Binding the toxin HicA with an antibody Fv

The antibody fragment discussed here covers a surface of HicA, a toxin from Eubacteriales, where hydrophobic side chains from several helices lie beside an acidic loop and an acidic C-terminal tail. All structures and all shifts in binding described below are computed predictions, not measurements.

The target sequence is: MSTFIKFLLRLCRGPISNDISFDDMSRFLKSIGCSMRKKSGGSHRHFKHPDYEKTITLMENTAIRRYQINDVRELLEHLDMCPEEEE

The starting antibody is: VH: EVQLVESGGGLVQPGGSLRLSCAASGFDLYFHRMHWVRQAPGKGLEWVASILVIIGITYYADSVKGRFTISADTSKNTAYLQMNSLRAEDTAVYYCARPRRNPHIPGSRGFKYWGQGTLVTVSS VL: DIQMTQSPSSLSASVGDRVTITCRASQSIYDDLAWYQQKPGKAPKLLIYSADTLQSGVPSRFSGSRSGTDFTLTISSLQPEDFATYYCQQYYRRRTTFGQGTKVEIK

The predicted pose of the binder on its target:
């Protein structure tokens, strides 16, 4: 199982943790079709997917917060990129 | 423009095998769930199988589980349905389909895109 | 699996009639329901998704609604091109299922 697939599955169904880096999340979001923008000189980075109206906002050089993981999970569910939960 | 084109249908004897292809264009199938749906002559639509291509996870209808295998080849942008141990009741037009995405509506997954279908006839 | 019970299995109607087709899900599917139109020898055509959202290019005489697990497709004024078979589909579960279909015939 590739590192990418393990990361995807963790985001889809895994427990929410504080050990996901900006760099790892940024690479993941780009790999699924998001583009990144930097609107100002601050640490904010905005990720957009063409099939999703909401913007994912992350902070460069900081650990990804719980609500940001939830935002990414919502994106993945919207794109139908997660397996069904086991019943 | 999104297009799906099935091929590989034909006449086959019971117990035989056949592989259907669904050539996709206008999108990268890697990022999508692909479906096979069949329709026996004069009957309704029956979902057969799906694959979430990016992770390779598959789902099957009970009627085909163990006999059919859905797969994808991203280098050819093509999905496949390998059909083994074919039975008369597998006779149908087989469609491939892809759900739509609407950026503004959460979880929108109606099958907007369909191929033209390919006929599989299982008869001795 | 979630069963979709579609009714009626067929109906006869005249041009201009109001036509109503219903689908009942065997459990909650929220709004994860689509309606399709199919003409002989053709692939199904998506009419409505998310229970009540009209697909682009579909005439406004088509509408969908939900009440709990009961879903309705309505054609407000039937046109000659609307004589076809209609299917509902739940896509709440990965093992998606279709209703058995409703054939709309000319009276």
């Amino acid at each position: 199982m590739s590192t990418f697939i393990k990361f995807l599955l963790r985001l889809c169904r895994g427990p929410i943790s504080n050990d996901i880096s900006f760099d790892d999340m940024s690479r993941f979001l780009k790999s699924i079709g998001c583009s990144m923008r930097k609107k100002s000189g601050g640490s904010h980075r905005h990720f957009k997917h063409p099939d999703y109206e909401k913007t994912i906002t992350l902070m460069e050089n900081t650990a990804i917060r719980r609500y940001q993981i939830n935002d990414v999970r919502e994106l993945l569910e919207h794109l139908d990129m997660c397996p069904e939960e086991e019943e | 423009e999104v297009q799906l084109v099935e091929s590989g249908g034909g006449l086959v004897q019971p117990g035989g095998s056949l592989r259907l292809s669904c050539a996709a264009s206008g999108f990268d199938l890697y990022f999508h769930r692909m479906h096979w749906v069949r329709q026996a002559p004069g009957k309704g639509l029956e979902w057969v199988a799906s694959i979430l291509v990016i992770i390779g996870i598959t789902y099957y209808a009970d009627s085909v589980k163990g006999r059919f295998t859905i797969s994808a080849d991203t280098s050819k942008n093509t999905a496949y349905l390998q059909m083994n141990s074919l039975r008369a009741e597998d006779t149908a037009v087989y469609y491939c389909a892809r759900p739509r995405r609407n950026p503004h509506i959460p979880g929108s997954r109606g099958f907007k895109y369909w191929g033209q279908g390919t006929l599989v006839t299982v008869s001795s | 699996d979630i069963q979709m019970t579609q009714s009626p299995s067929s109906l006869s109607a005249s041009v201009g009639d109001r036509v109503t087709i219903t689908c009942r899900a065997s459990q909650s599917i929220y709004d994860d329901l689509a309606w399709y139109q199919q003409k002989p020898g053709k692939a199904p055509k998506l009419l409505i998704y998310s229970a009540d959202t009209l697909q682009s290019g579909v005439p406004s005489r088509f509408s969908g609604s939900r009440s709990g697990t009961d879903f309705t497709l309505t054609i407000s004024s039937l046109q000659p091109e609307d004589f076809a078979t209609y299917y509902c589909q739940q896509y709440y579960r990965r093992r998606t299922t279709f209703g058995q279909g409703t054939k709309v015939e000319i009276k």

Numbering runs sequentially along each chain. At the start, heavy-chain CDR-H1 and CDR-H2 face the hydrophobic area, CDR-H3 reaches target D51 to E53 and E77 to D80, and light-chain CDR-L3 meets the tail. Each mutant is made from, and compared with, the best design so far, called the template.

The first mutant combines heavy-chain Y30R, L52I and P99I. Beforehand, the tyrosine grazes target F4, the leucine rests on target M81 and C82, and the proline has no lasting contact. The predicted effect on binding is favorable, and this becomes the template. Heavy-chain I52 now sits against target M81 and P83, heavy-chain I99 just reaches target D80, and the arginine finds no stable partner. A better hydrophobic fit along the tail is plausible, but no single change can take the credit.

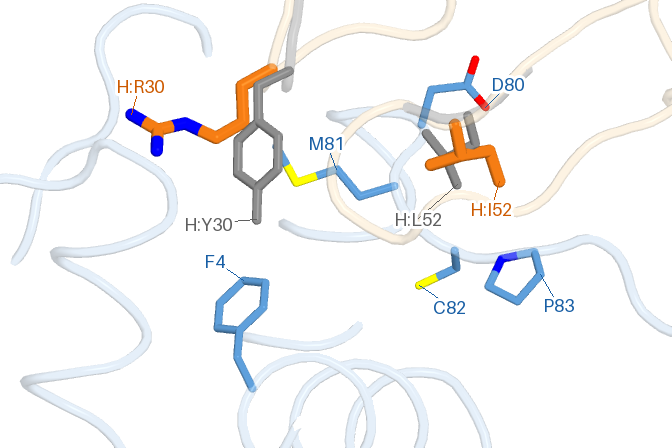
Heavy-chain L52I and Y30R with target F4 and D80 to P83, showing old side chains in gray, new ones in orange and target residues in blue. Dashes in these pictures mark polar contacts in a single prediction; the text goes by what most predictions agree on, which may be fewer bonds.

Next come heavy-chain I52N, I54P and P106V. The old residues touch, respectively, target M81 and P83, target F4 and, faintly, target H78. The computed outcome is a large loss of binding. No reliable bound arrangement emerges, so the new contacts are unknown. Asparagine probably suits the nonpolar surface poorly, and proline may distort CDR-H2.

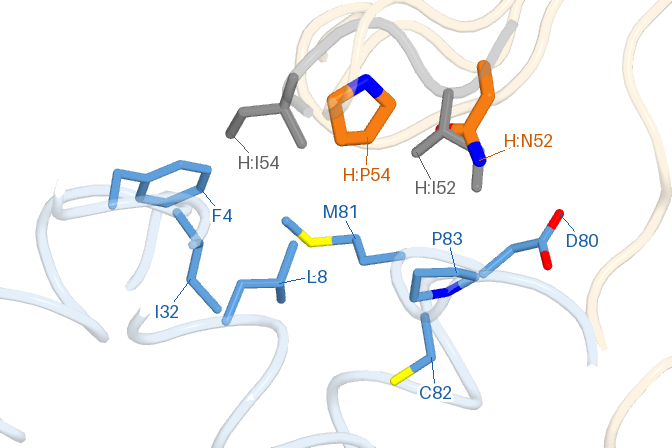
Heavy-chain I54P and I52N near target F4, L8, I32, M81 and P83.

Heavy-chain H32F and I57F replace a histidine with no stable contact and an isoleucine lying on target P83. Basically, the pair pushes predicted binding upward, and both changes enter the template. Heavy-chain F57 spans target I5, L9 and P83, while heavy-chain F32 only brushes target D51. The likely benefit is that the ring at 57 covers more hydrophobic surface, although neighboring binder residues also gain contact with target I32 and G33.

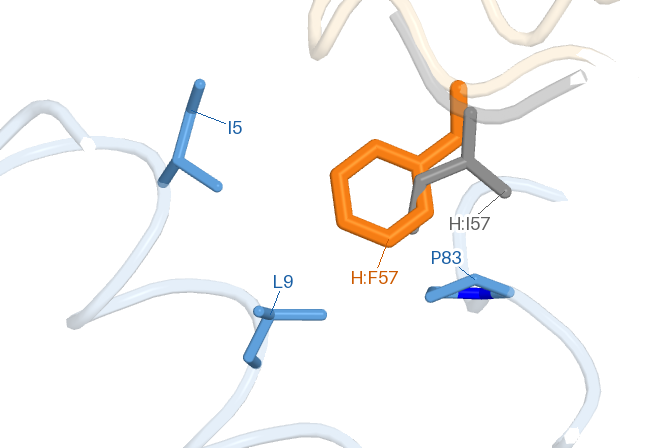
Heavy-chain I57F with target I5, L9 and P83.

Now consider heavy-chain I54H, I55Y and Y59K. The first isoleucine covers target F4 and I32, the second covers target I5, L8 and P83, and the tyrosine hydrogen-bonds to target E84. The prediction is strongly unfavorable, and the complex cannot be modelled with confidence. Larger, more polar rings may fit badly on the helices, outweighing any attraction of lysine to the acidic tail.

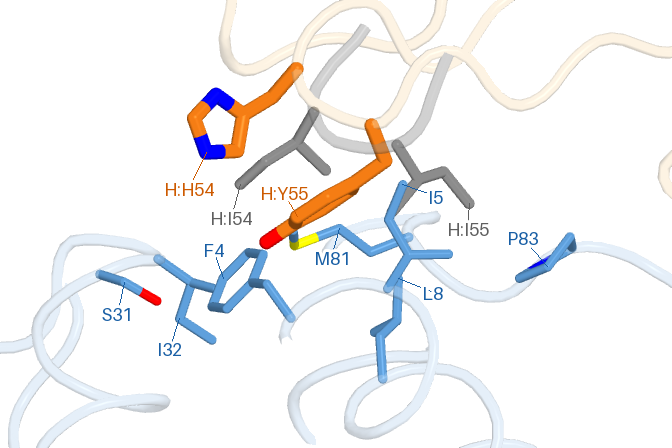
Heavy-chain I55Y and I54H near target F4, I5, L8, I32 and P83.

Heavy-chain F31Y, I52E and R109T are changed together. In the template, the phenylalanine touches target I32, G33 and M81, and the isoleucine target M81 and P83. The arginine forms a salt bridge with target D80 and a hydrogen bond to the target E77 backbone. The outcome is a steep loss of predicted binding, with no dependable structure. Placing a charge on nonpolar surface and removing a salt bridge could each be costly.

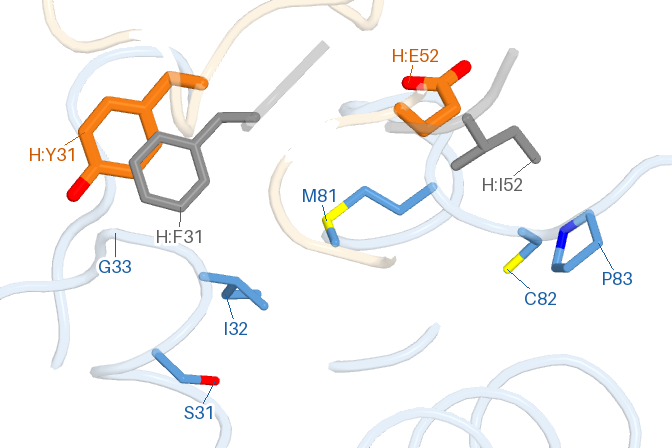
Heavy-chain F31Y and I52E near target I32, G33, M81 and P83.

Heavy-chain I52D and N102G alter that same isoleucine and an asparagine that skims target H78. They push modelled binding sharply downward. The antibody shifts: the aspartate holds no contact, the glycine lightly meets target H78 to D80, and heavy-chain F31 leaves target I32 and M81. Together with the asparagine and glutamate mutants, this suggests that heavy-chain position 52 needs a hydrophobic residue, though it is never changed alone.

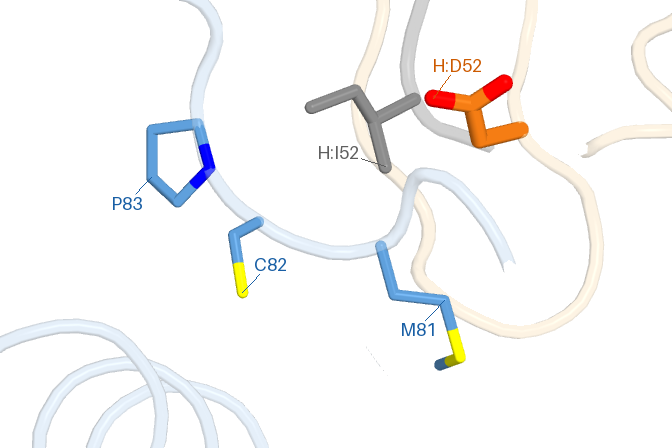
Heavy-chain I52D with target M81, C82 and P83.

Heavy-chain F57I and P106S replace the ring spanning target I5, L9 and P83 and the proline beside target H78. The computed call is unfavorable. The serine gains a hydrogen bond to target H78, but the isoleucine reaches only target P83. Since this undoes an earlier change and the result reverses too, it supports the value of the ring's reach to the helix.

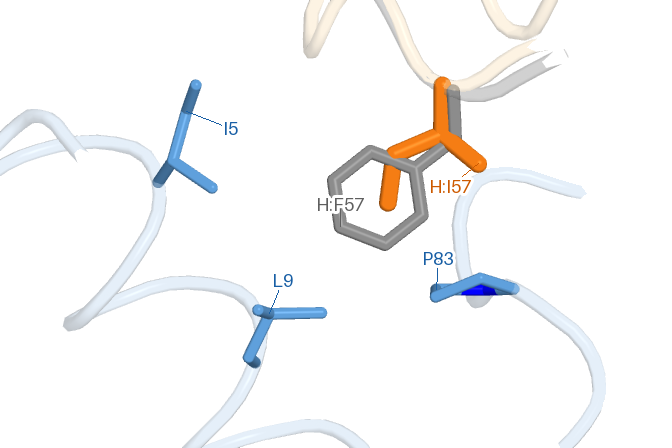
Heavy-chain F57I with target I5, L9 and P83.

The next mutant carries heavy-chain R33S and N102F. The arginine forms salt bridges with target D80 and E84 and hydrogen-bonds to the target backbone at D80 and C82, while the asparagine grazes target H78. The predicted outcome is a large loss of binding, and the antibody's placement is uncertain. Either the lost polar bonds or the extra bulk in CDR-H3 could be responsible.

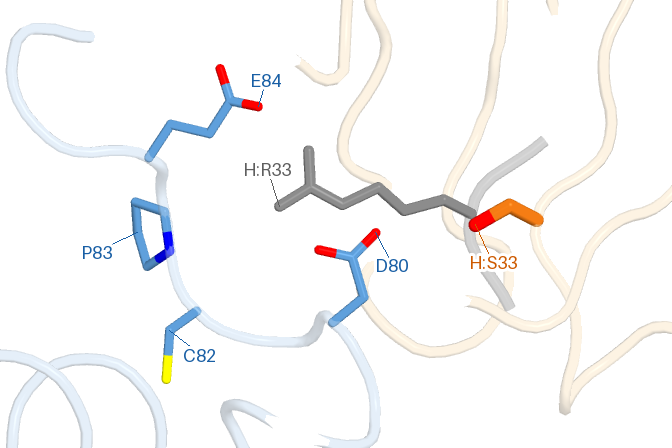
Heavy-chain R33S with target D80, C82, P83 and E84.

Heavy-chain P106F and R109Y replace the proline near target H78 and the arginine that holds target E77 and D80. Basically, they push expected binding far downward. The phenylalanine lies against target E77 and H78, and the tyrosine keeps both the backbone hydrogen bond and contact with target D80. The salt bridge is gone, however, which suggests that positive charge matters more here than added contact area.

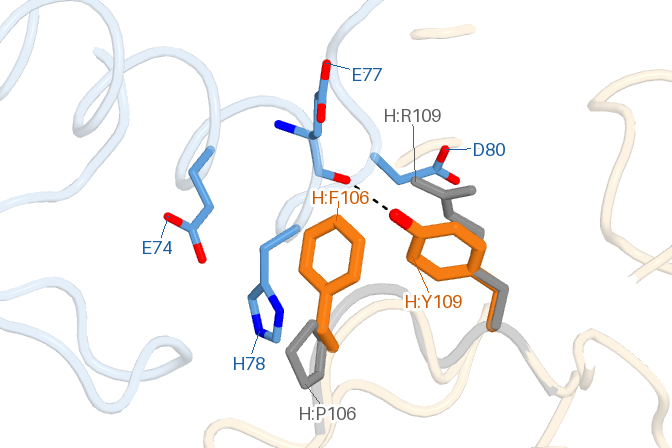
Heavy-chain R109Y and P106F with target E74, E77, H78 and D80.

Heavy-chain F31L and R33T shrink the phenylalanine on target I32, G33 and M81 and the arginine bonded to target D80, C82 and E84. The predicted effect is favorable, and this mutant becomes the template. Leucine retains target I32 and M81, and threonine hydrogen-bonds to the side chain and backbone of target D80. Light-chain R94 gains a salt bridge and a hydrogen bond to that same aspartate, perhaps because it now has room. Arginine is thus dispensable at heavy-chain position 33, and the serine mutant may have suffered from its companion change or from lacking threonine's methyl group.

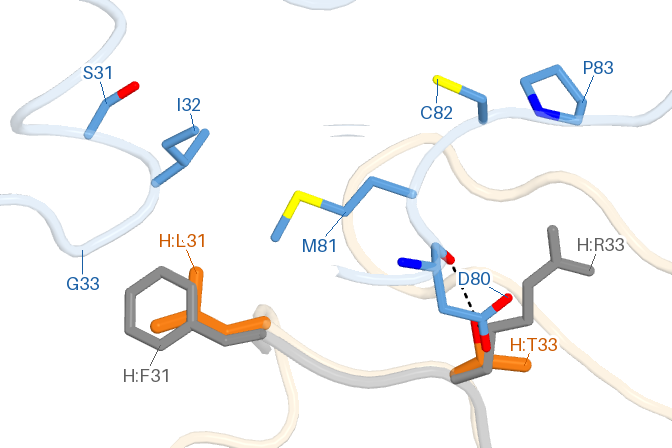
Heavy-chain F31L and R33T near target I32, G33, D80 and M81.

Heavy-chain F57Y and I99T introduce hydroxyl groups where, in this template, the phenylalanine rests on target L9 and P83 and the isoleucine on target D80. The outcome is a large loss of computed binding. Without a trustworthy complex, contacts cannot explain it, although burying either hydroxyl without a partner would carry a cost.

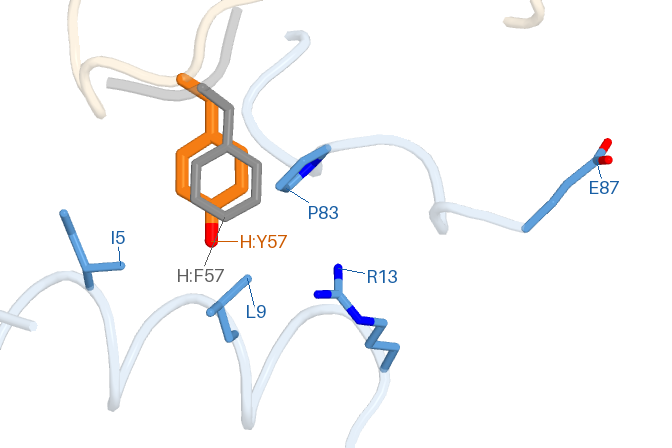
Heavy-chain F57Y near target I5, L9, R13 and P83.

Heavy-chain T58P and H104R change a threonine with no regular target contact and a histidine hydrogen-bonded to target E53. Basically, predicted binding goes nowhere, and the template stays. The arginine makes a salt bridge with target E53, the proline remains out of contact, and heavy-chain F57 loses target L9. The effects may cancel, or target E53 may accept either partner equally.

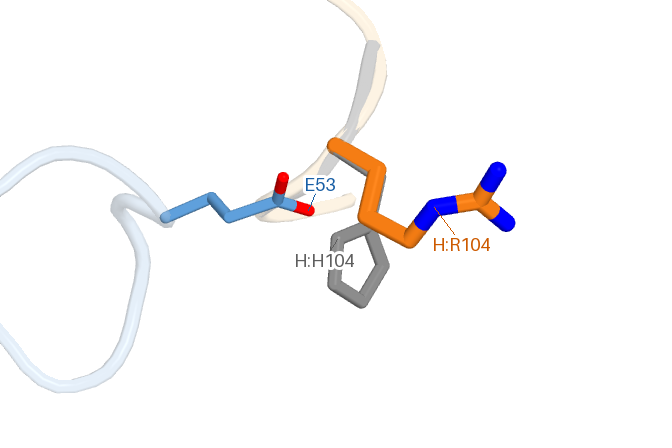
Heavy-chain H104R with target E53.

Take next heavy-chain F32L, I55F and F57W. The first residue brushes target D51, the second covers target I5, L8 and P83, and the third covers target L9 and P83. The computed call is strongly unfavorable, and no convincing binding mode appears. All the replacements are hydrophobic, so shape is the likelier problem, with the larger rings perhaps crowding the space between helix and tail.

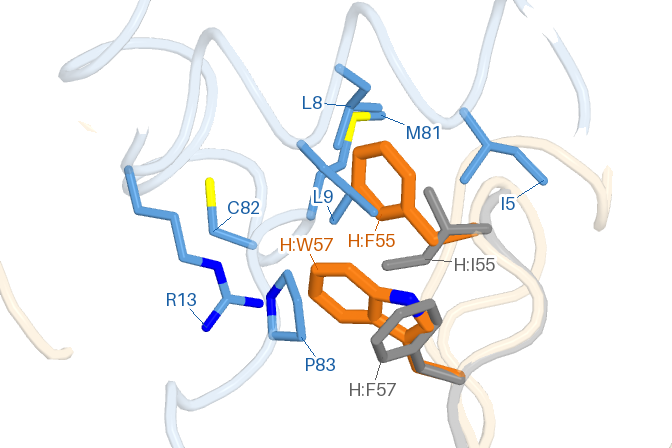
Heavy-chain I55F and F57W, overlaid on the template's pose, near target I5, L8, L9 and P83.

Light-chain R93Y and R94Y replace neighboring arginines. The first only grazes target E84, whereas the second forms a salt bridge with target D80 and hydrogen bonds with target D80, C82 and E84. The predicted outcome is a large loss of binding, with no well-defined complex. Removing positive charge opposite the acidic tail is the probable cause, and the old contacts point mainly to light-chain R94.

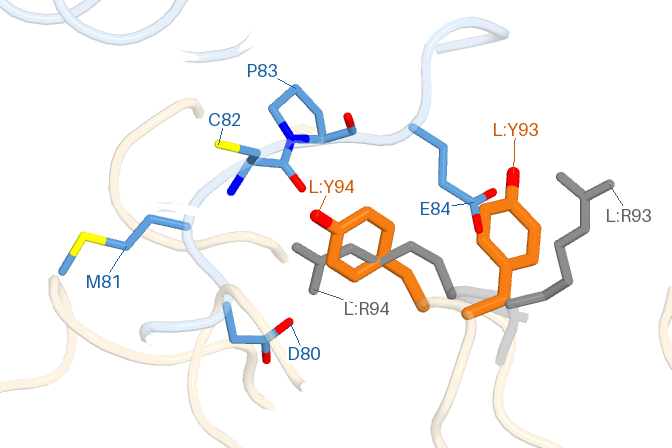
Light-chain R94Y and R93Y, overlaid on the template's pose, with target D80 to E84.

Heavy-chain R30Y and T58I replace an arginine that now hydrogen-bonds to the target S31 backbone and a threonine without a target partner. They push modelled binding neither up nor down, so the template is kept. The tyrosine lightly touches target F4 and S31, and the isoleucine makes no lasting contact. Both positions appear tolerant, which suggests that the first mutant owed more to its other changes.

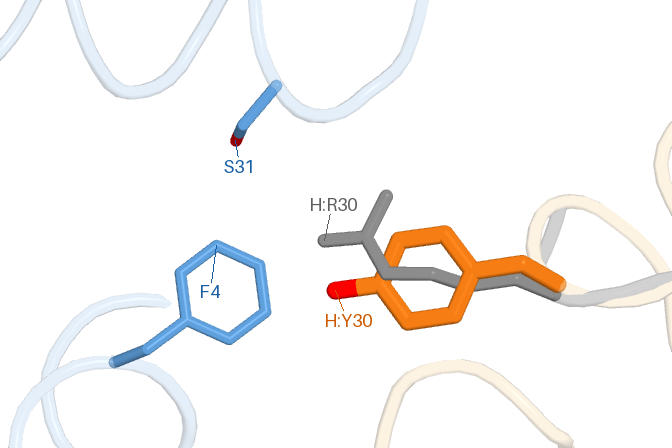
Heavy-chain R30Y with target F4 and S31.

Heavy-chain I54D and R109W replace the isoleucine now on target F4 and M81 and the arginine at target E77 and D80. The prediction is strongly unfavorable, and the antibody cannot be placed reliably. An acid facing hydrophobic residues and a bulky neutral ring facing an acid are both plausible mismatches.

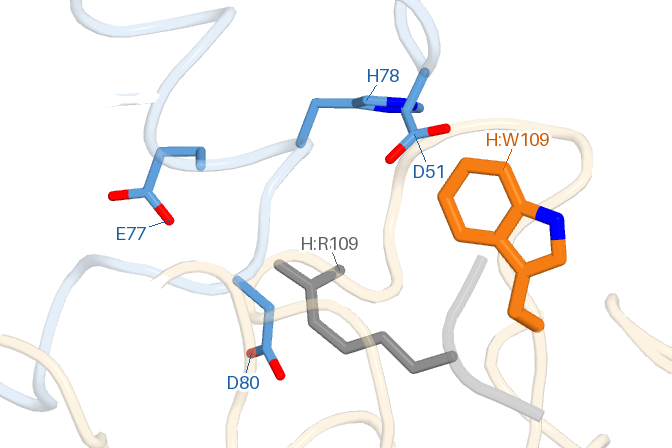
Heavy-chain R109W, overlaid on the template's pose, with target D51, E77, H78 and D80.

Heavy-chain R109S and light-chain R93K change that same heavy-chain arginine and the light-chain residue that skims target E84. The outcome is a loss of predicted binding. Lysine preserves both the charge and the faint contact, while serine no longer engages the target. The missing bonds to target E77 and D80 are therefore the likeliest reason.

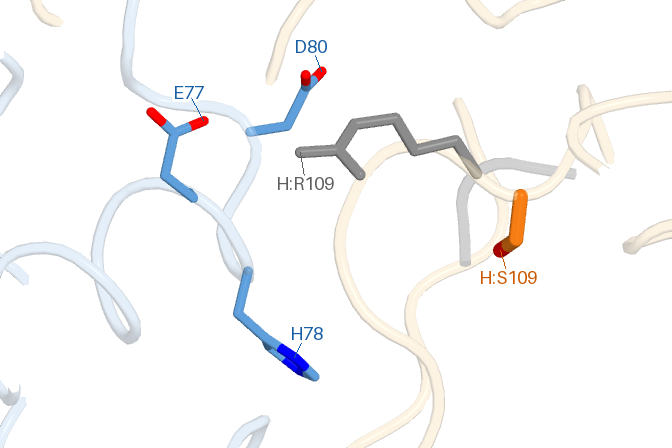
Heavy-chain R109S with target E77, H78 and D80.

The best design overall is the standing template, with heavy-chain Y30R, F31L, H32F, R33T, L52I, I57F and P99I and an unchanged light chain. It is predicted to bind far better than the starting antibody, and its interface is modelled with confidence.

Its sequence is: VH: EVQLVESGGGLVQPGGSLRLSCAASGFDLRLFTMHWVRQAPGKGLEWVASIIVIIGFTYYADSVKGRFTISADTSKNTAYLQMNSLRAEDTAVYYCARIRRNPHIPGSRGFKYWGQGTLVTVSS VL: DIQMTQSPSSLSASVGDRVTITCRASQSIYDDLAWYQQKPGKAPKLLIYSADTLQSGVPSRFSGSRSGTDFTLTISSLQPEDFATYYCQQYYRRRTTFGQGTKVEIK

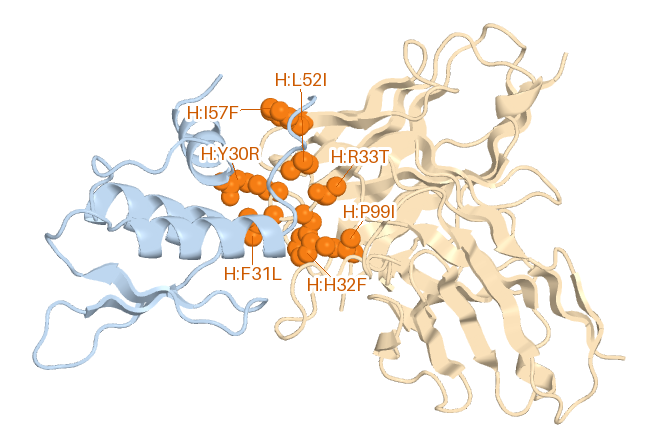
The whole final complex, with the target in pale blue, the antibody in pale orange and side chains that differ from the start as orange spheres.

The predictions favor a closely fitted hydrophobic cluster over the target's helices and its M81 and P83. Heavy-chain L31, I52, I54 and I55 supply branched aliphatic side chains, and heavy-chain F57 bridges target L9 and P83. They also favor surrounding target D80 with positive charge from heavy-chain R109 and light-chain R94, hydrogen bonds from heavy-chain T33, and contact from heavy-chain I99. Heavy-chain R101 and P103 hold the loop around target D51, though neither is varied, and target E53 appears to accept histidine or arginine at heavy-chain position 104. Heavy-chain positions 30 and 58 allow some freedom.

Because the changes come in groups, rules for single positions remain inferences. With that caution, the predictions argue against polar or charged residues at heavy-chain positions 52 and 54, aromatic rings at heavy-chain 55, rings larger than phenylalanine at heavy-chain 57, and removing the arginines at heavy-chain 109 and light-chain 94.